Target, regulatory protein RecX from a Rhodospirillaceae bacterium: MNKVKSKVITEESLRKSGLWYLEKYAASAHSLRQVLNRRVLKAMLVEDLDKDTCNHWIDCIIERFTKAGLLNDSEFAQAKASSLFKKGTSTQMIRSKLFDKGISGAIIDQVIADLHEDWNNPELKAAIRFSQRKRLGPFRQLHTRSEFNQRDLATMGRAGFSYEVAQKIINAINLQELENDDGY

Starting design, a 93-residue minibinder: SIIKKYVDRAREAETADELEEVAKEYFKEVIKSSSLSKESKEKFGDFFDEALENALEDIAEEPVADVLVQLIYPLDMILYRLEEEDEDDEEDE

Folding the sequences together gives this model.
């Protein structure tokens, strides 16, 4: 039989995959590179590929998409930060996650500043959401709160919340007390 | 690996019916074996439906096996992104 097979990957097929991905998700140059690299690694499971050739294809694709304006680090960072904040991620941890995605410090600073413009006391709001999700402090059954006080404070510290914010949450009587503190 | 299994099967597909059969089996196995959240599984299903619809149009101009391979790999890229989003939620635990 004819030994010619469909190629698992070409520069064109990789570029098409990248475009389809960007129609669904904003990406930084770094994050798209990681996604394309994963596709190459998966293709190497089924076909002998020269890794250096594939890396060159990825470099060319990233350069082409950047010149075409298809990669937008600011839009990516804003979307990711908004998602993390709504889930109760501290601003310290949001910074860390954006840095890991290759986002510049200037963009990270702007994203955090935008949170403070959009929300009154955003750190407190994130801490409330976190504590509700983890059932800490006032979100525990009343009889267990004293026993777990120090553990709950430590949990909030590991999540990146200040001691002041953690104390306010963990020692509150209920959610209404926290919302009445003008933090919403 | 799920990728190897379904790429190997895709290379033998010759008809639209075979493309649809292999793609749907790939989808079911990914959903069954994944740790995606309920929301992420629903999103993956929406992306799968779109990818399948596009693939069924593309076989008018391209070999079925090629189209099916190029359906599976972009969906794996989406799967990776959804896994990453779900892991962000779980790291806060």
């Amino acid at each position: 039989m004819n030994k010619v097979k469909s190629k698992v990957i070409t520069e064109e097929s990789l570029r098409k995959s990248g475009l389809w991905y960007l129609e669904k998700y904003a990406a930084s140059a770094h994050s798209l590179r990681q996604v394309l690299n994963r596709r190459v690694l998966k293709a190497m499971l089924v076909e002998d590929l020269d890794k250096d050739t594939c890396n060159h294809w990825i470099d060319c694709i990233i350069e082409r998409f950047t010149k075409a304006g298809l990669l937008n680090d600011s839009e990516f960072a804003q979307a990711k930060a908004s998602s993390l904040f709504k889930k109760g991620t501290s601003t310290q941890m949001i910074r860390s996650k954006l840095f890991d995605k290759g986002i510049s410090g200037a963009i990270i600073d702007q994203v955090i500043a935008d949170l403070h413009e959009d929300w009154n006391n955003p750190e407190l709001k994130a801490a409330i959401r976190f504590s509700q999700r983890k059932r800490l402090g006032p979100f525990r059954q009343l009889h267990t709160r004293s026993e777990f006080n120090q553990r709950d404070l430590a949990t909030m510290g590991r999540a990146g919340f200040s001691y002041e914010v953690a104390q306010k949450i963990i020692n509150a009587i209920n959610l209404q007390e926290l919302e009445n503190d003008d933090g919403y | 690996s799920i990728i190897k299994k379904y790429v190997d099967r895709a290379r033998e597909a010759e008809t639209a019916d075979e493309l649809e059969e292999v793609a749907k089996e790939y989808f079911k196995e990914v959903i069954k074996s994944s740790s995606l959240s309920k929301e992420s599984k629903e999103k993956f299903g929406d992306f799968f439906d779109e990818a399948l619809e596009n693939a069924l149009e593309d076989i008018a101009e391209e070999p079925v096996a090629d189209v099916l391979v190029q359906l599976i790999y972009p969906l794996d890229m989406i799967l990776y992104r959804l896994e990453e989003e779900d892991e962000d939620d779980e790291e806060d635990e």

The site on RecX combines an aromatic patch (Trp20, Tyr21, Tyr25) with basic side chains (Lys24, Arg38, Arg39, Lys42). The binder lays helix 4 across it, supported by helices 1 and 3, and extends an acidic tail toward further lysines and an arginine. All structures and binding outcomes here are computed, and none comes from an experiment. Each candidate carries mutations in the binder and is compared with the incumbent, the best design so far.

## Candidate 1: Glu50→Val

Glu50→Val is predicted to weaken binding greatly. In helix 3, Glu50 hydrogen-bonds to target Trp20 and forms a salt bridge with Lys24. Valine can do neither, which may explain the loss, although the variant yields no reliable model of the complex.

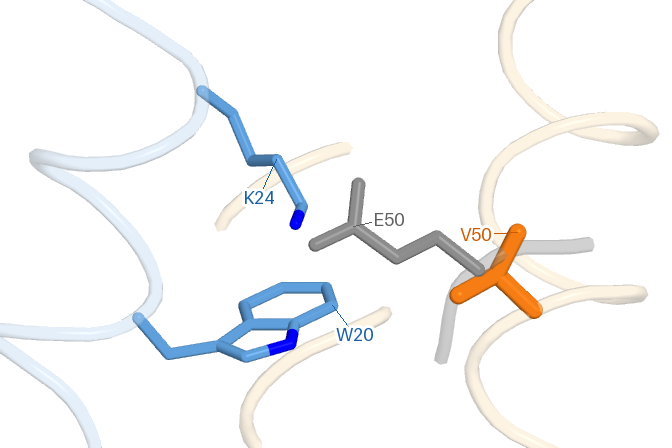
Glu50→Val beside target Trp20 and Lys24, with the old side chain gray, the new one orange and target residues blue. Throughout, dashed lines are the polar contacts of just the one model drawn; the discussion ignores those that don't recur across predictions.

## Candidate 2: Pro74→Asn

Against the incumbent, Pro74→Asn is computed to be about neutral. The helix 4 proline rests against target Ser17 and Trp20. Asparagine keeps the Trp20 contact and hydrogen-bonds to Ser17, with no evident net benefit.

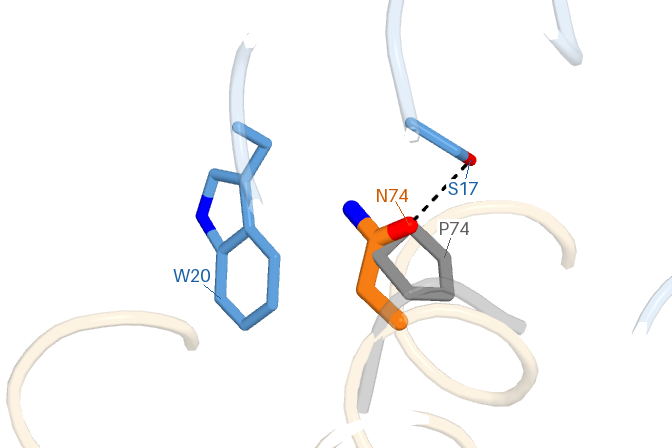
Pro74→Asn with target Ser17 and Trp20.

## Candidate 3: Arg11→Lys

For the Arg11→Lys variant, predicted binding strength persists. In helix 1, Arg11 hydrogen-bonds to the backbone of target Ser6, whereas lysine only grazes Ser6, Val46 and Glu47. That bond therefore appears dispensable.

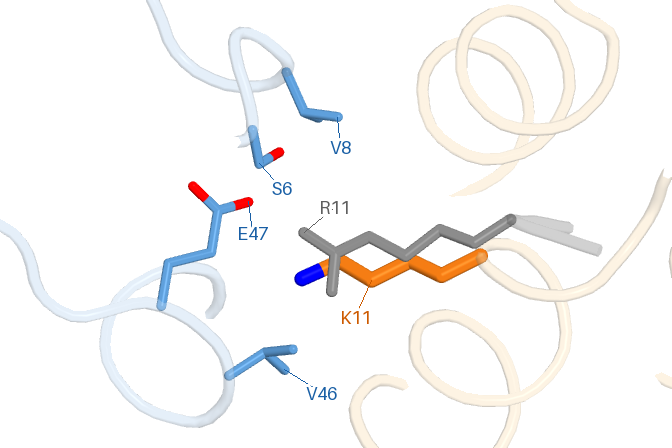
Arg11→Lys with target Ser6, Val8, Val46 and Glu47.

## Candidate 4: Tyr80→Glu

Tyr80→Glu leaves modelled binding much as it is. The helix 4 tyrosine lies against target Val35 and Arg38, while glutamate forms salt bridges with Arg38 and Lys42. Losses elsewhere may offset these: binder Asp76 and Asp88 give up their bridges to target Arg38 and Lys80, and binder Tyr73 leaves target Lys42.

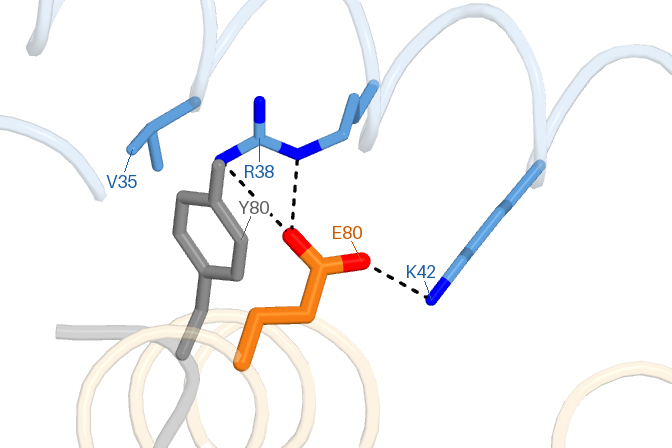
Tyr80→Glu with target Val35, Arg38 and Lys42.

## Candidate 5: Arg11→Lys and Pro74→Asn

The computed outcome of combining Arg11→Lys and Pro74→Asn is essentially flat. Lys11 pairs with target Glu47, and binder Asn74 and Gln70 both hydrogen-bond to target Ser17. Binder Ile78 and Asp88 lose packing against target Tyr21 and Leu84, perhaps cancelling the polar gains.

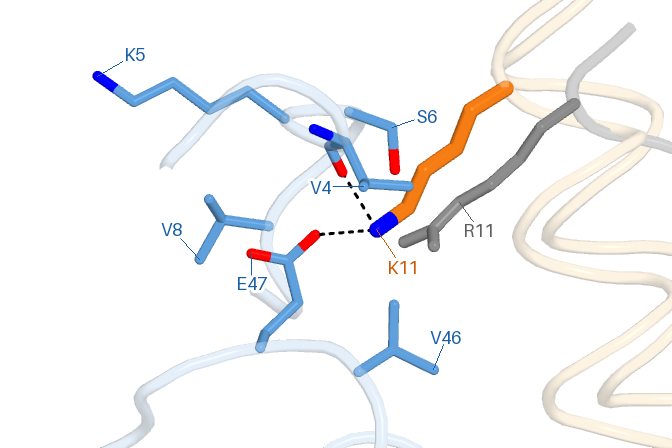
Arg11→Lys with target Lys5, Ser6, Val46 and Glu47.

## Candidate 6: Arg11→Leu

With Arg11→Leu, predicted binding strength falls sharply, and the starting design remains the incumbent. The variant cannot be placed reliably on the target. Losing the bond to target Ser6 is an insufficient explanation, since lysine loses it harmlessly. More plausibly, a hydrophobic side chain suits this partly polar setting poorly.

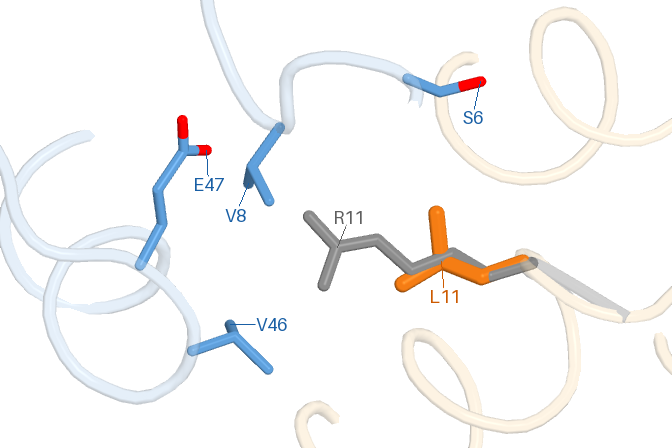
Arg11→Leu, laid onto the earlier design's pose, with target Ser6, Val8, Val46 and Glu47.

## Candidate 7: Tyr73→Leu

Tyr73→Leu strengthens predicted binding, and this candidate becomes the incumbent. In helix 4, tyrosine contacts target Val8, Arg39, Lys42 and Ala43, of which leucine retains Val8 and Arg39. Binder Val69 and Asp76 now pack against target Val8 and Lys42, although binder Ile78 leaves target Lys24. The smaller hydrophobic side chain may let its neighbours settle closer.

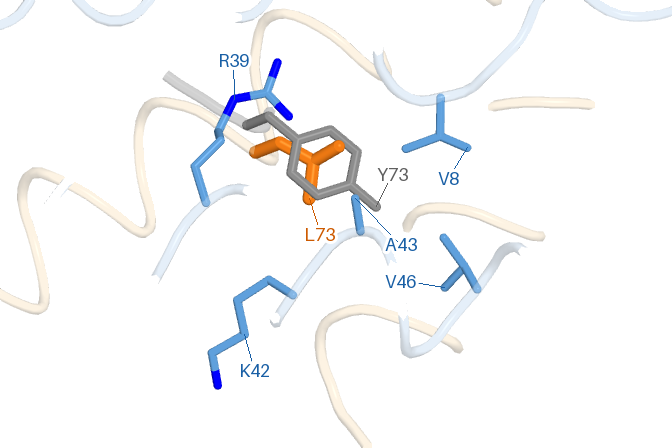
Tyr73→Leu with target Val8, Arg39, Lys42 and Ala43.

## Candidate 8: Asp92→Gln

Relative to the new incumbent, Asp92→Gln is computed to make little difference. Asp92, in the tail, forms a salt bridge with target Arg133 and contacts Phe130 and Ala159. Glutamine merely brushes target Thr155 and Ala159, suggesting that this peripheral charge pair contributes little.

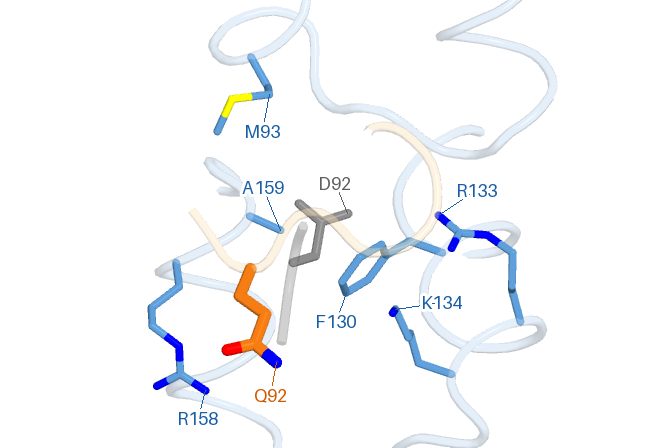
Asp92→Gln with target Phe130, Arg133, Lys134 and Ala159.

## Candidate 9: Glu83→Asp

For the Glu83→Asp variant, expected binding strength declines. Glu83 in helix 4 only just reaches target Arg38, and the shorter aspartate makes no lasting contact. Elsewhere, binder Leu73 and Asp89 lose contacts with target Val8 and Arg133, while binder Arg11 gains a bond to the target Val46 backbone. The local contacts do not readily explain the decline.

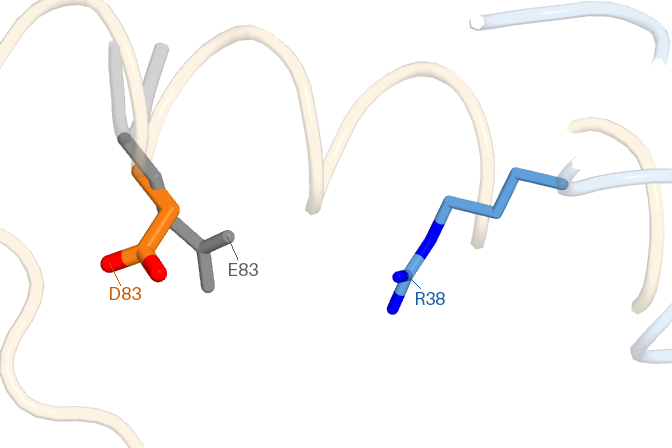
Glu83→Asp with target Arg38.

## Candidate 10: Gln70→Thr

Gln70→Thr weakens modelled binding. From helix 4, Gln70 hydrogen-bonds to target Arg39 and the backbone of Val8. The short, branched threonine holds neither, probably for lack of reach. New packing of binder Ala51 and Pro74 against target Trp20 and Arg39 does not appear to compensate.

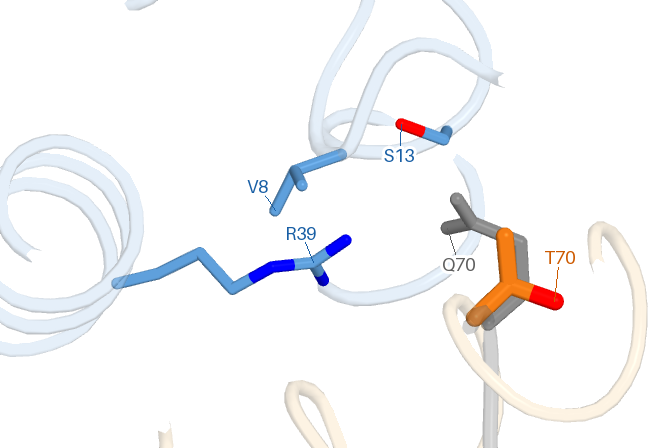
Gln70→Thr with target Val8, Ser13 and Arg39.

## Candidate 11: Arg81→Ala

Arg81→Ala is computed to be roughly level with the incumbent. At this helix 4 position, both residues lie against target Tyr21 and Tyr25. Binder Ala51 and Ile78 also gain contacts with target Trp20 and Lys24. Arginine's length and charge seem unnecessary here.

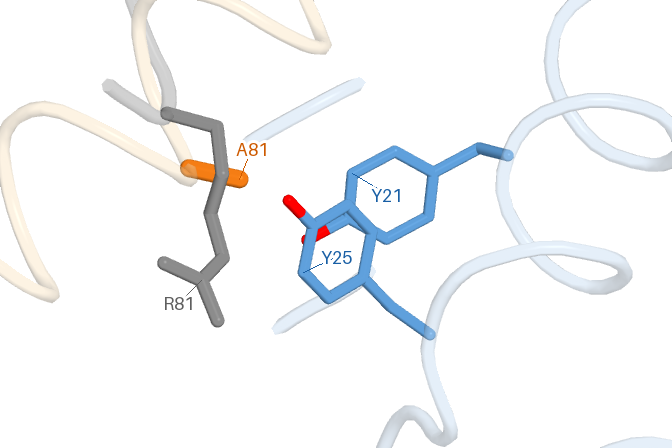
Arg81→Ala with target Tyr21 and Tyr25.

## Candidate 12: Pro74→Asn

With Pro74→Asn on the Leu73 background, predicted binding strength grows, and the mutation is carried forward. Asn74 keeps the contact with target Trp20 and now hydrogen-bonds to Arg39. Binder Arg11 and Arg81 gain bonds to the target backbone at Val46 and Ala26, while binder Leu73 and Asp88 leave target Val8 and Leu84. The same mutation is neutral in candidate 2, where it bonds to target Ser17, so replacing the adjacent tyrosine may give asparagine access to a more useful partner.

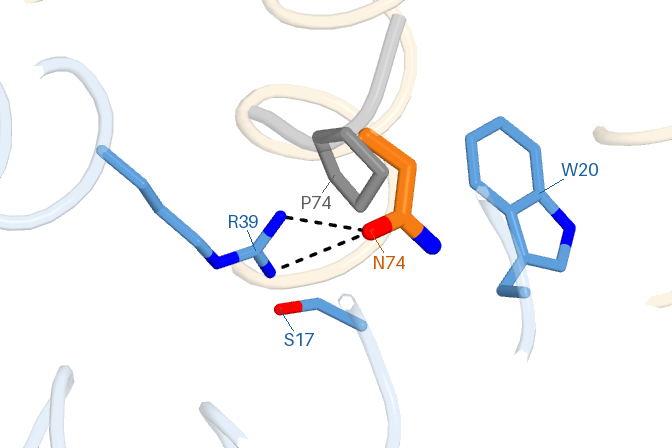
Pro74→Asn with target Ser17, Trp20 and Arg39.

## Candidate 13: Arg11→Ser and Arg81→Ala

Together, Arg11→Ser and Arg81→Ala leave predicted binding about unchanged. Position 11 trades hydrogen bonds to the target backbone at Ser6 and Val46 for a backbone-to-backbone bond with Lys3, and sheds a positive charge near target Lys5. Ala81 loses bonds to target Tyr21 and Ala26 but still touches Tyr21 and Tyr25. In this pairing, a small polar residue appears sufficient at position 11.

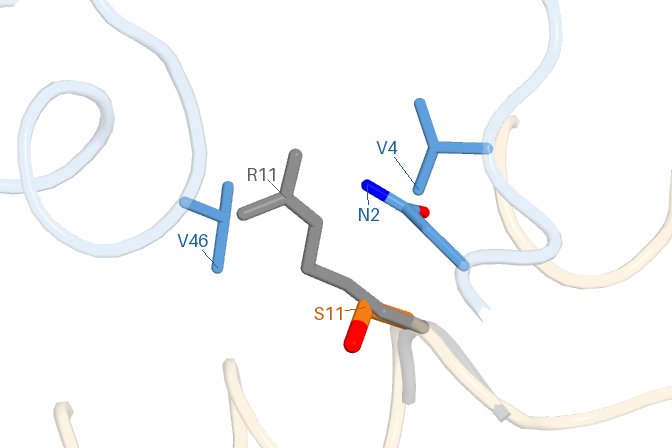
Arg11→Ser, with the old binder laid onto the new pose, beside target Asn2, Val4 and Val46.

## Candidate 14: Phe47→Ile and Asp88→Glu

The computed effect of Phe47→Ile with Asp88→Glu is positive, and both enter the incumbent. In helix 3, Phe47 contacts target Lys24 and Tyr25, whereas isoleucine contacts Trp20 and Lys24. Asp88 scarcely reaches target Lys101, but the longer glutamate forms salt bridges with Lys80 and Lys101. Binder Arg11 loses its bond to target Ser6. Either the shifted packing or the charge pairing could account for the gain, as neither mutation is tested alone.

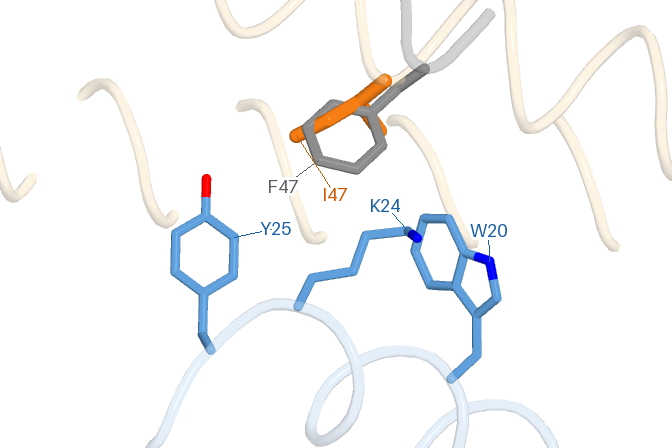
Phe47→Ile with target Trp20, Lys24 and Tyr25.

## Candidate 15: Arg81→Ala and Asp92→Asn

For the variant with Arg81→Ala and Asp92→Asn, expected binding strength holds. Ala81 again keeps the packing against target Tyr21 and Tyr25 without the hydrogen bond. Position 92 exchanges a backbone hydrogen bond to target Lys134 for glancing contacts. Both positions again appear tolerant.

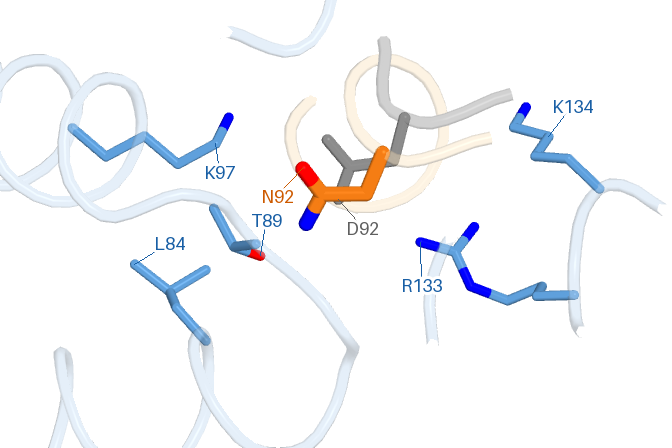
Asp92→Asn with target Thr89, Lys97, Arg133 and Lys134.

## Candidate 16: Gln70→Asn

Gln70→Asn leaves modelled binding about the same, and the incumbent stands. Asparagine loses the bond to the target Val8 backbone but, unlike threonine, keeps the one to Arg39, which may therefore matter more. Contacts also shift in helix 1, where binder Glu14 gains a salt bridge to target Lys3 and binder Arg11 exchanges target Glu47 for Ser6.

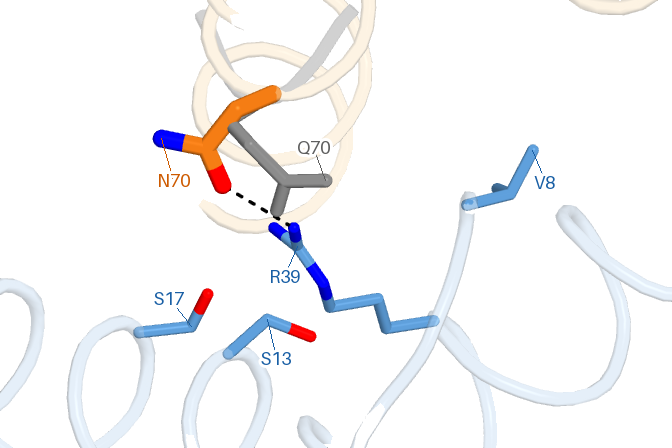
Gln70→Asn with target Val8, Ser13, Ser17 and Arg39.

## Final design and target preferences

The best design is candidate 14, which carries Phe47→Ile, Tyr73→Leu, Pro74→Asn and Asp88→Glu. Its interface is modelled with confidence, and its predicted binding is far better than that of the starting design.

Final sequence: SIIKKYVDRAREAETADELEEVAKEYFKEVIKSSSLSKESKEKFGDIFDEALENALEDIAEEPVADVLVQLILNLDMILYRLEEEDEEDEEDE

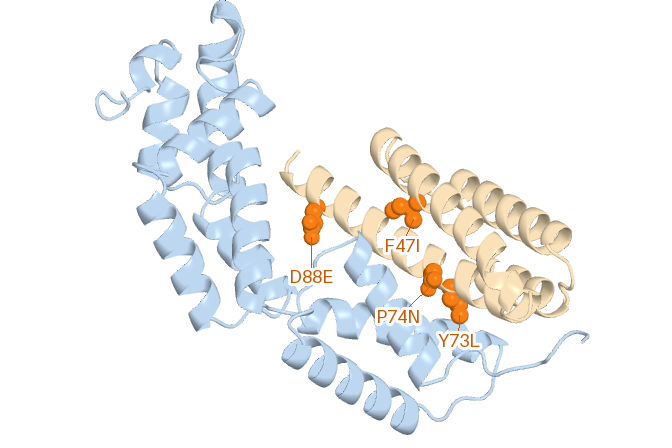
The final complex, with the target pale blue, the binder pale orange and side chains that differ from the start as orange spheres.

The predictions favor an interface centred on helix 4, with amide side chains at binder positions 70 and 74 hydrogen-bonding to target Arg39, and leucine in place of tyrosine at 73. Hydrophobic binder residues Ile47, Met77 and Ile78 cover the aromatic patch, although the last two are never varied. Glutamate is favored at binder position 50, facing target Trp20 and Lys24, and at 88, facing target Lys80 and Lys101, where its benefit is seen only together with Ile47.

Binder position 11 accepts the polar residues tried, and positions 80, 81 and 92 tolerate their substitutions without gain, so an added salt bridge does not by itself ensure better predicted binding. The predictions argue against valine at 50 and leucine at 11 most strongly, and also against threonine at 70 and aspartate at 83.